# Engineering a minibinder against an NlpC/P60 domain

The target is an NlpC/P60 domain-containing protein from Hyphomicrobiales, and the sequence shown may be one domain of it. The binding site brings together a helix near the N-terminus, its flanking loops, and strands and loops from much later in the chain.

Target sequence: MPDRLSAWQLEAFSRLIGAPYDPENRAPGFHCWGAFCAAQEILGRAGFPEFVPDSMTNRARIAALTGHPERGRWREIAAPEHGCAVLMGRSSLPIHIGCWLAIDGGGVLHAVPGPGVVFETLSRLRLASWRCITFHLPV

Starting 68-residue minibinder: MEMSDRDKMIYLAIMRLIKYRRADPSISKRAIEALRRRFEYLLAMLSPDVREAIREIVDELLRELERR

Computed backbone of the complex, before any changes:
């Protein structure tokens, strides 16, 4: 994936940003997995299975993210790459997912309860208490 | 002014949100406060020059919505 977005991709990502958070992933809103899948489609990757709607409990989110059938097809990488999955947790167990975009020093596009779909640097994510952040290439 | 891809992406999102909300015939006071927080979140991701160029437009929208 190139470091720059095409004009079409840039416009498409701008339409995701500012969309509301919706735990049921109903248009016009997204939950974290829904926003990740939408970002992957813009980057030319499709075919991610539908995720069961997020539970409010961290236990259910951990189980879904660690046990997701697609997880066995992802390769963990040491540093972020354009389009990679970003798993985020308050502990070592993930409860949240986003998409890395390697533009202008990089950041994570993700749907957050409250502000909705946003683009955040690693520094801002750490200030928001995402203590464990790992990167994965979906196949 | 030349904008980075990050600035362009966020700027377009902000301008679309402004246009959408201007057309909204009714919005609650709670929704206006949520919108204010969302704008501050997005503005913080912009370079200072771009942020300053559009801050007044955002503030004017919020004042307009509060007057309804």
């Amino acid at each position: 994936m190139p470091d720059r977005l095409s004009a079409w991709q840039l416009e498409a990502f701008s339409r995701l940003i500012g969309a509301p958070y919706d735990p049921e992933n109903r248009a016009p809103g997204f939950h974290c997995w829904g926003a990740f899948c939408a970002a992957q489609e813009i980057l030319g990757r499709a075919g991610f299975p539908e995720f069961v709607p997020d539970s409010m409990t961290n236990r259910a989110r951990i189980a879904a993210l660690t046990g997701h059938p697609e997880r066995g097809r992802w390769r963990e990488i040491a540093a972020p790459e354009h389009g990679c999955a970003v798993l985020m947790g308050r502990s070592s167990l993930p409860i949240h997912i986003g998409c890395w975009l390697a533009i202008d020093g990089g950041g994570v596009l993700h749907a957050v309860p409250g502000p909705g779909v946003v683009f955040e640097t690693l520094s801002r994510l750490r200030l928001a208490s995402w203590r464990c952040i790992t990167f994965h290439l979906p196949v | 002014m030349e904008m980075s891809d990050r600035d362009k992406m966020i700027y377009l999102a902000i301008m679309r949100l402004i246009k959408y909300r201007r057309a909204d015939p009714s919005i609650s006071k709670r929704a206006i406060e949520a919108l204010r927080r969302r704008f501050e979140y997005l503005l913080a991701m912009l370079s200072p020059d771009v942020r300053e160029a559009i801050r007044e437009i955002v503030d004017e929208l919020l004042r307009e919505l509060e007057r309804r």

All structures and binding effects here are computed, not measured, so read each as a prediction.

The binder's first helix lies across target L10, F13, S14, I17, I103 and F119, while its second meets target G18, P115 and the strand from V118 to E120. Each step changes the template, meaning the best design so far, and is compared with it.

## Step 1: L42Y

As for L42Y, predicted binding is essentially unaffected. Binder L42, in helix 2, only grazes target I17. Tyrosine reaches target G18 and hydrogen-bonds to the P115 backbone, but binder M9, A13 and R38 lose some contacts, which may cancel the gain. The template keeps leucine.

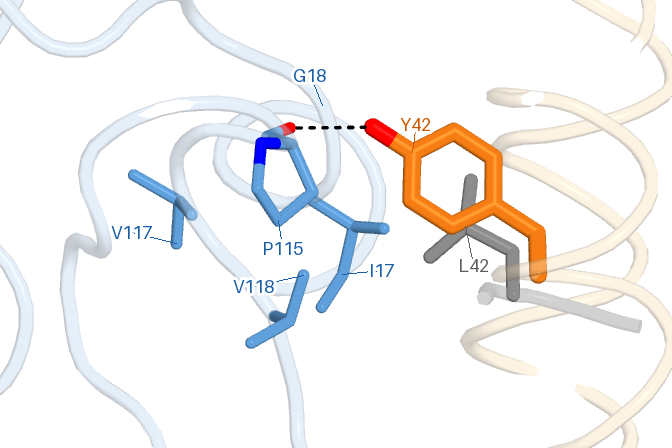
L42Y near target I17, G18 and P115, with the old side chain gray, the new one orange and target residues blue. Dashes in these pictures mark polar contacts in a single prediction; the text goes by what most predictions agree on, which may be fewer bonds.

## Step 2: D5E

Our model estimates that D5E boosts binding. Binder D5, at the start of helix 1, forms a salt bridge with target R4 and a hydrogen bond to the L5 backbone. Glutamate gives up the salt bridge but bonds to the backbones of both target residues, while its own backbone bonds to target D104. The extra methylene probably lets the carboxylate fit this loop better, despite the like charge of target D3 nearby. D5E enters the template.

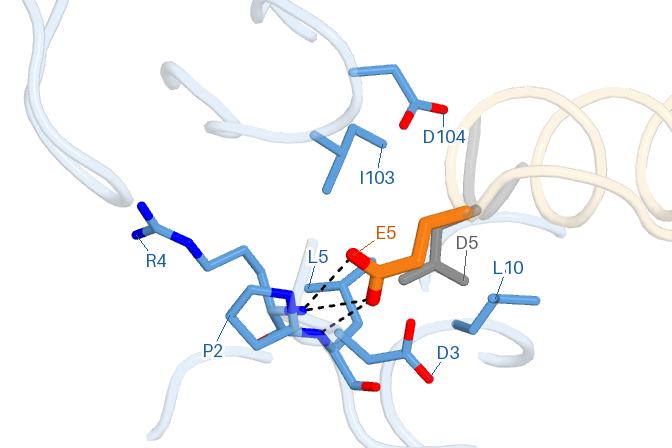
D5E beside target D3, R4, L5, I103 and D104.

## Step 3: Y41K+L42A

It is Y41K+L42A that comes next, and predicted binding worsens sharply. In helix 2, binder Y41 rests on target P115, V118 and E120, and binder L42 on target I17. The variant cannot be placed reliably on the target. Lost hydrophobic packing is a plausible cause, though neither change can be blamed separately. Both are discarded.

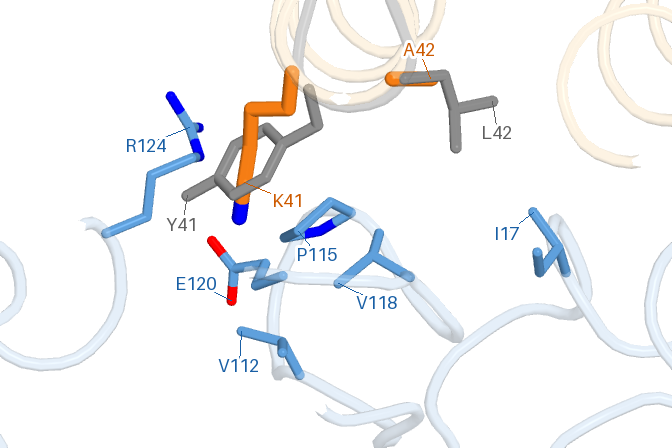
Y41K+L42A laid onto the template's pose, near target I17, P115, V118 and E120.

## Step 4: R16M

With R16M, the binder's predicted affinity falls steeply. Binder R16, in helix 1, forms a salt bridge with target E11 and a hydrogen bond with S14. Methionine can reproduce neither well, which may be why no dependable binding mode emerges. Arginine stays.

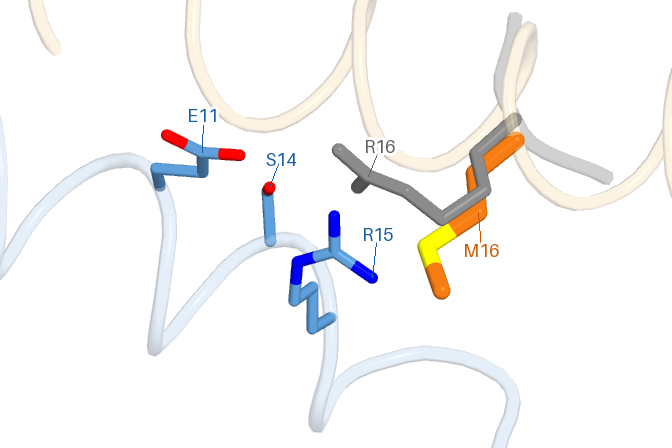
R16M laid onto the template's pose, beside target E11, S14 and R15.

## Step 5: E5H

Due to E5H, the modelled interaction is severely undermined. Histidine touches target L10 and keeps the main-chain bond to D104, but loses glutamate's hydrogen bonds to the target's R4 and L5 backbone. This suggests that the loop prefers a carboxylate, a good partner for backbone amides. Glutamate is retained.

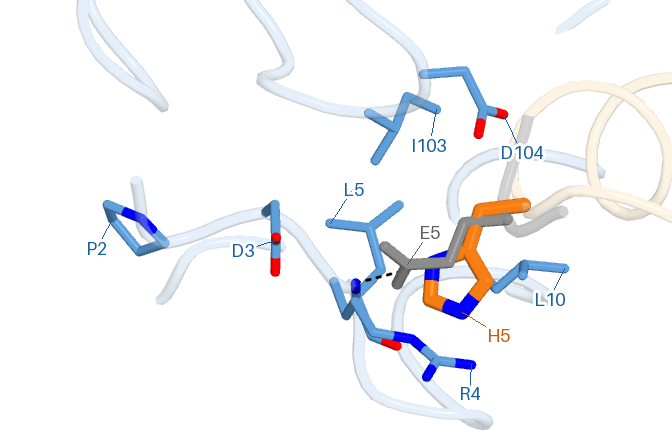
E5H among target R4, L5, L10 and D104.

## Step 6: Y41F

In the case of Y41F, predicted binding suffers greatly. Only a hydroxyl is removed, yet the ring leaves target P115, V118 and E120 for I17, I103 and F119, implying a different docking arrangement. Tyrosine's polar tip may help hold the ring near target E120, to which it hydrogen-bonds in the starting design. Tyrosine stays.

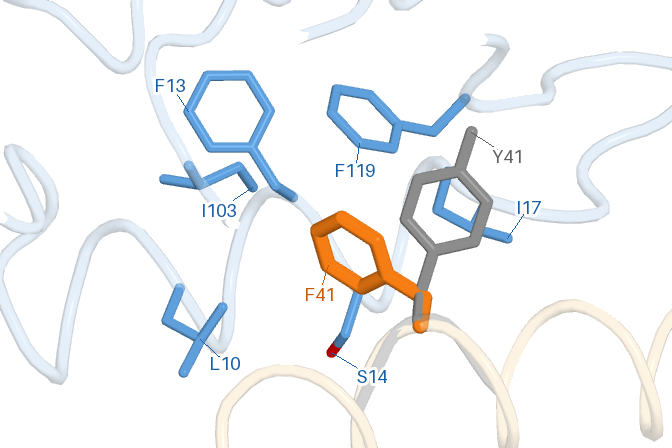
Y41F with the old binder laid onto the new pose, near target I17, I103 and F119.

## Step 7: R6M

Our model estimates that R6M diminishes binding. At this helix 1 position, both side chains lie against target I103, D104 and F119. Methionine, however, loses the hydrogen bond to the target's D104 backbone, so packing alone seems insufficient. The change is dropped.

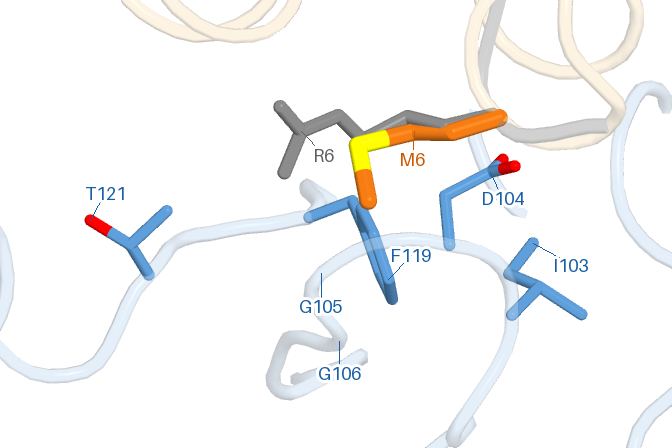
R6M against target I103, D104 and F119.

## Step 8: A13I

Next it is A13I, and computed binding worsens drastically. Binder A13, in helix 1, sits against target S14 and I17, whereas the variant finds no convincing placement. The helix probably approaches the target too closely here to accommodate a larger side chain. Alanine remains.

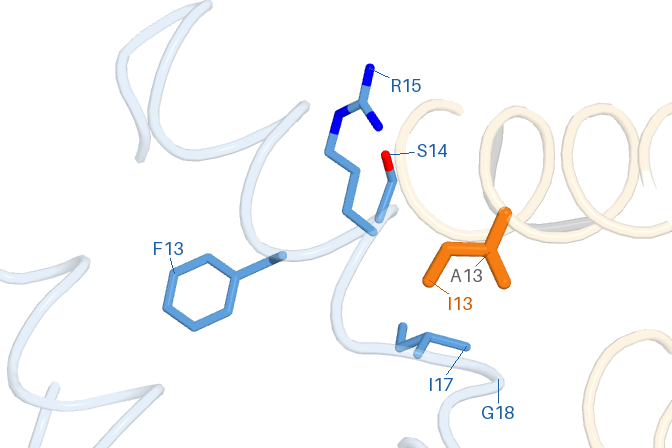
A13I laid onto the template's pose, near target S14, I17 and G18.

## Step 9: L17Q

With L17Q, the expected affinity rises. Binder L17, in helix 1, just brushes target G18, and glutamine makes similarly faint contact with target I17 and G18. These contacts do not explain the gain, although a polar residue may suit the partly exposed rim. L17Q is carried forward.

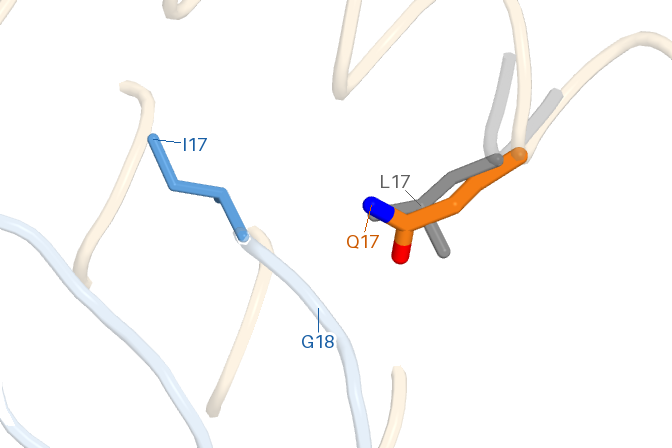
L17Q near target I17 and G18.

## Step 10: R38I

Due to R38I, the predicted interaction is badly weakened. From helix 2, binder R38 hydrogen-bonds to the backbones of target G18 and P115, bridging separate loops. Isoleucine merely touches target P115. Its short, nonpolar side chain cannot form the bridge, which likely accounts for the loss. Arginine is kept.

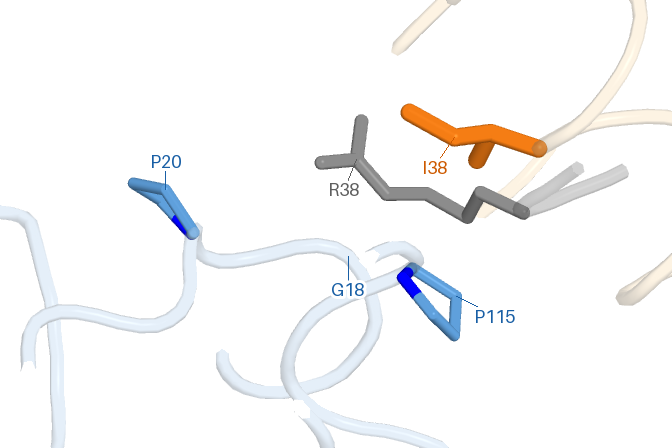
R38I beside target G18, P20 and P115.

## Step 11: R16D

On the matter of R16D, modelled binding suffers heavily. Binder R16 hydrogen-bonds to the side chain and backbone of target S14 and leans on R15, while aspartate holds no lasting contact. It is short, lacks a side-chain donor and may be repelled by target E11. Together with R16M, this points to a need for hydrogen-bond donation. The template is unchanged.

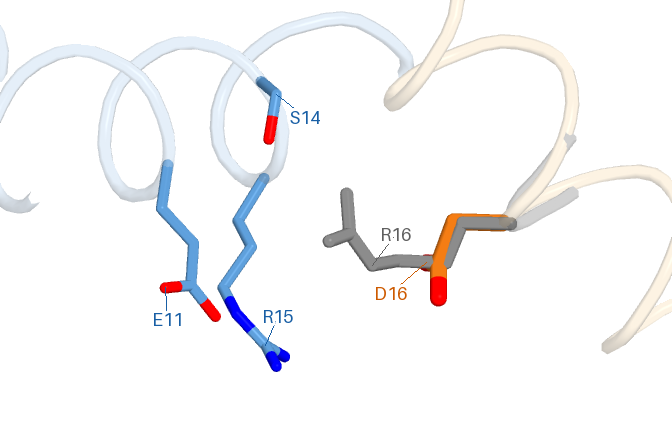
R16D facing target E11, S14 and R15.

## Step 12: A13W

Our model estimates that A13W weakens binding. Tryptophan still meets target S14 but trades I17 for G18. The binder shifts, and its S4 loses a hydrogen bond to target D104. The penalty is milder than with isoleucine, but again suggests limited room. Alanine is retained.

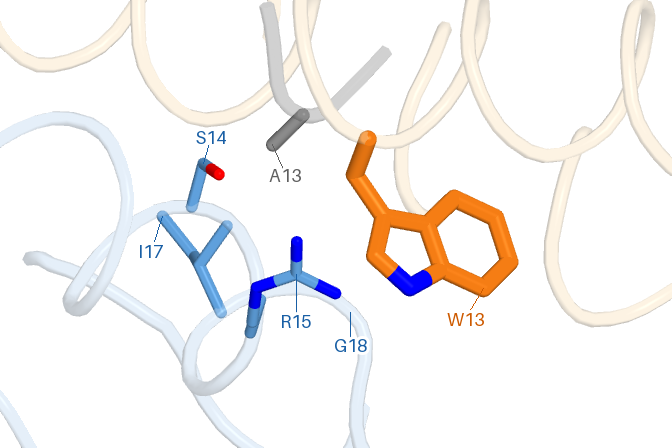
A13W beside target S14, I17 and G18.

## Step 13: I10F

It is I10F that we consider here, and predicted binding worsens. Binder I10, in helix 1, scarcely reaches target I17 and F119, while phenylalanine presses against both. Binder R6 gains a salt bridge to target D104 but loses its main-chain bond to that residue and its contact with target I103. The ring appears to gain packing at a neighbor's expense, and it is not adopted.

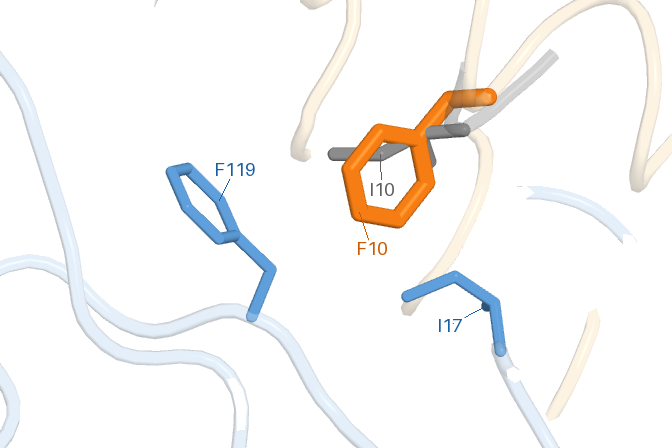
I10F next to target I17 and F119.

## Step 14: I10L+R37V

With I10L+R37V, the computed affinity rises. Leucine, like isoleucine, only skims target I17 and F119. In helix 2, valine settles against target P115, which arginine hardly reached. Binder S4 also gains packing with target D104, and binder M45 with target R124. Valine against proline is a sensible nonpolar pairing, but the contributions of the changes cannot be separated. Both enter the template.

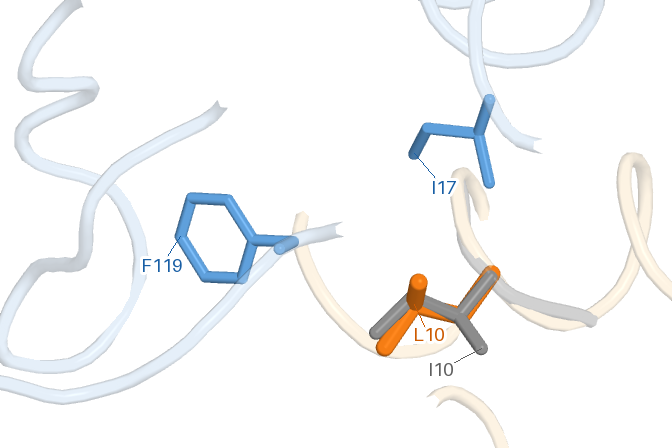
I10L next to target I17 and F119.

## Step 15: L10Y

Due to L10Y, the predicted interaction is strongly undermined. Unlike leucine, tyrosine lies firmly against target I17 and F119, and it hydrogen-bonds to the latter's backbone. However, binder R6 and M9 lose contact with target I103, and R6 loses its bond to the target's D104 backbone. As with phenylalanine, an aromatic ring seems to unseat its neighbors. Leucine stays.

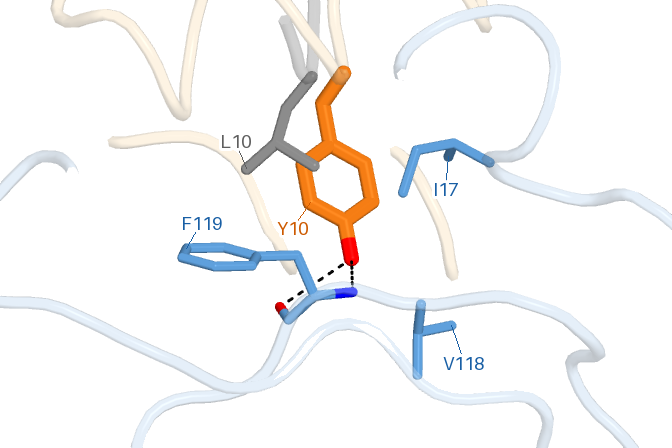
L10Y near target I17, V118 and F119.

## Step 16: R16H

As for R16H, predicted binding is about the same. Histidine replaces the salt bridge to target E11 with a hydrogen bond, still bonds to S14 and still touches R15. Donating hydrogen bonds therefore seems more important here than carrying a full positive charge. The template keeps arginine.

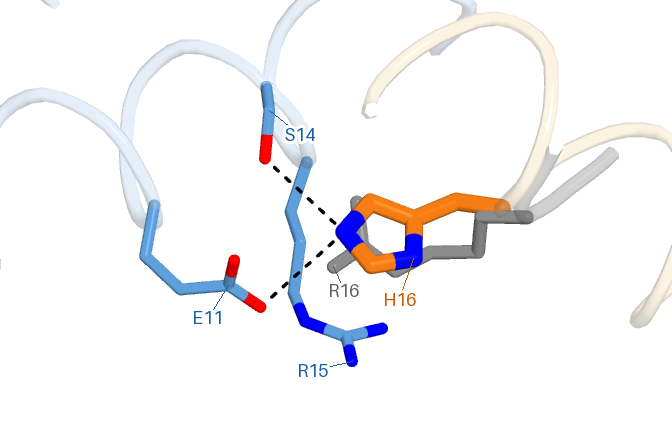
R16H beside target E11, S14 and R15.

## Step 17: D49E

Our model estimates that D49E leaves binding essentially unchanged. At this position in the binder's third helix, neither acid makes persistent contact with the target, consistent with the neutral result. Aspartate remains.

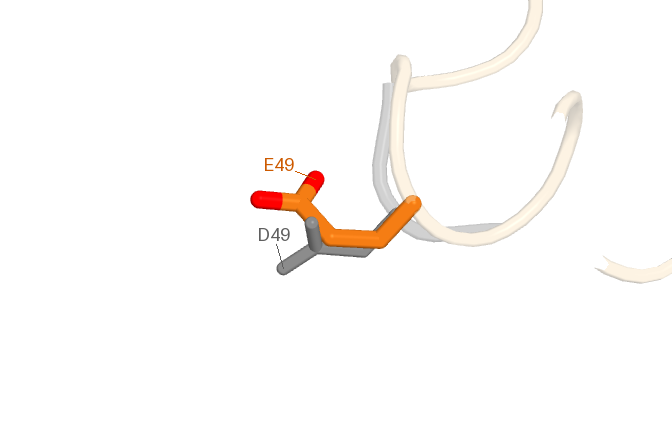
D49E, with no target residue close enough to be drawn.

## The final design

The best design is the template from step 14, D5E+I10L+L17Q+R37V. It is predicted to bind far better than the starting design, and its interface is modelled with confidence.

Final sequence: MEMSERDKMLYLAIMRQIKYRRADPSISKRAIEALRVRFEYLLAMLSPDVREAIREIVDELLRELERR

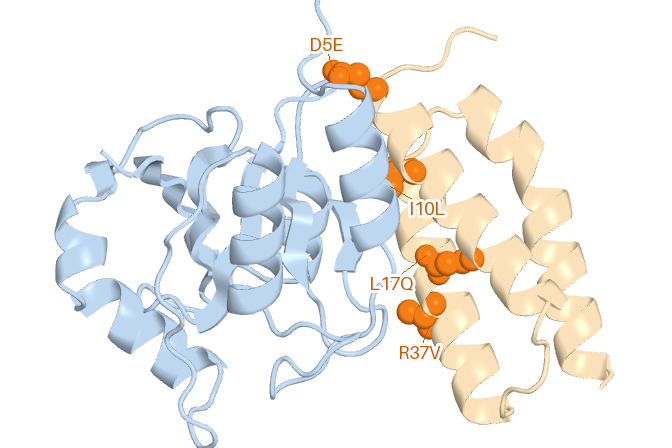
The final complex, with the target pale blue, the binder pale orange and side chains that differ from the start as orange spheres.

## What this target wants from a binder

The predictions favor polar side chains that reach the target's backbone: glutamate at binder position 5 for target R4 and L5, arginine at 6 for target D104, and arginine at 38 for target G18 and P115. At binder position 16, they favor a donor such as arginine or histidine facing target E11 and S14.

For packing, they favor tyrosine at binder position 41, small alanine at 13 and an aliphatic residue at 10. Binder M9 and M45 also lie against target F119, though neither is varied. At the rim, glutamine is preferred to leucine at binder position 17, and valine at 37 is favored in combination with leucine at 10.

The predictions argue against bulk at binder position 13, aromatic rings at 10, removal of the hydroxyl at 41, histidine at 5, aspartate at 16, and nonpolar replacements at 6, 16 or 38. They also suggest that a new contact is worth little when it displaces those around it.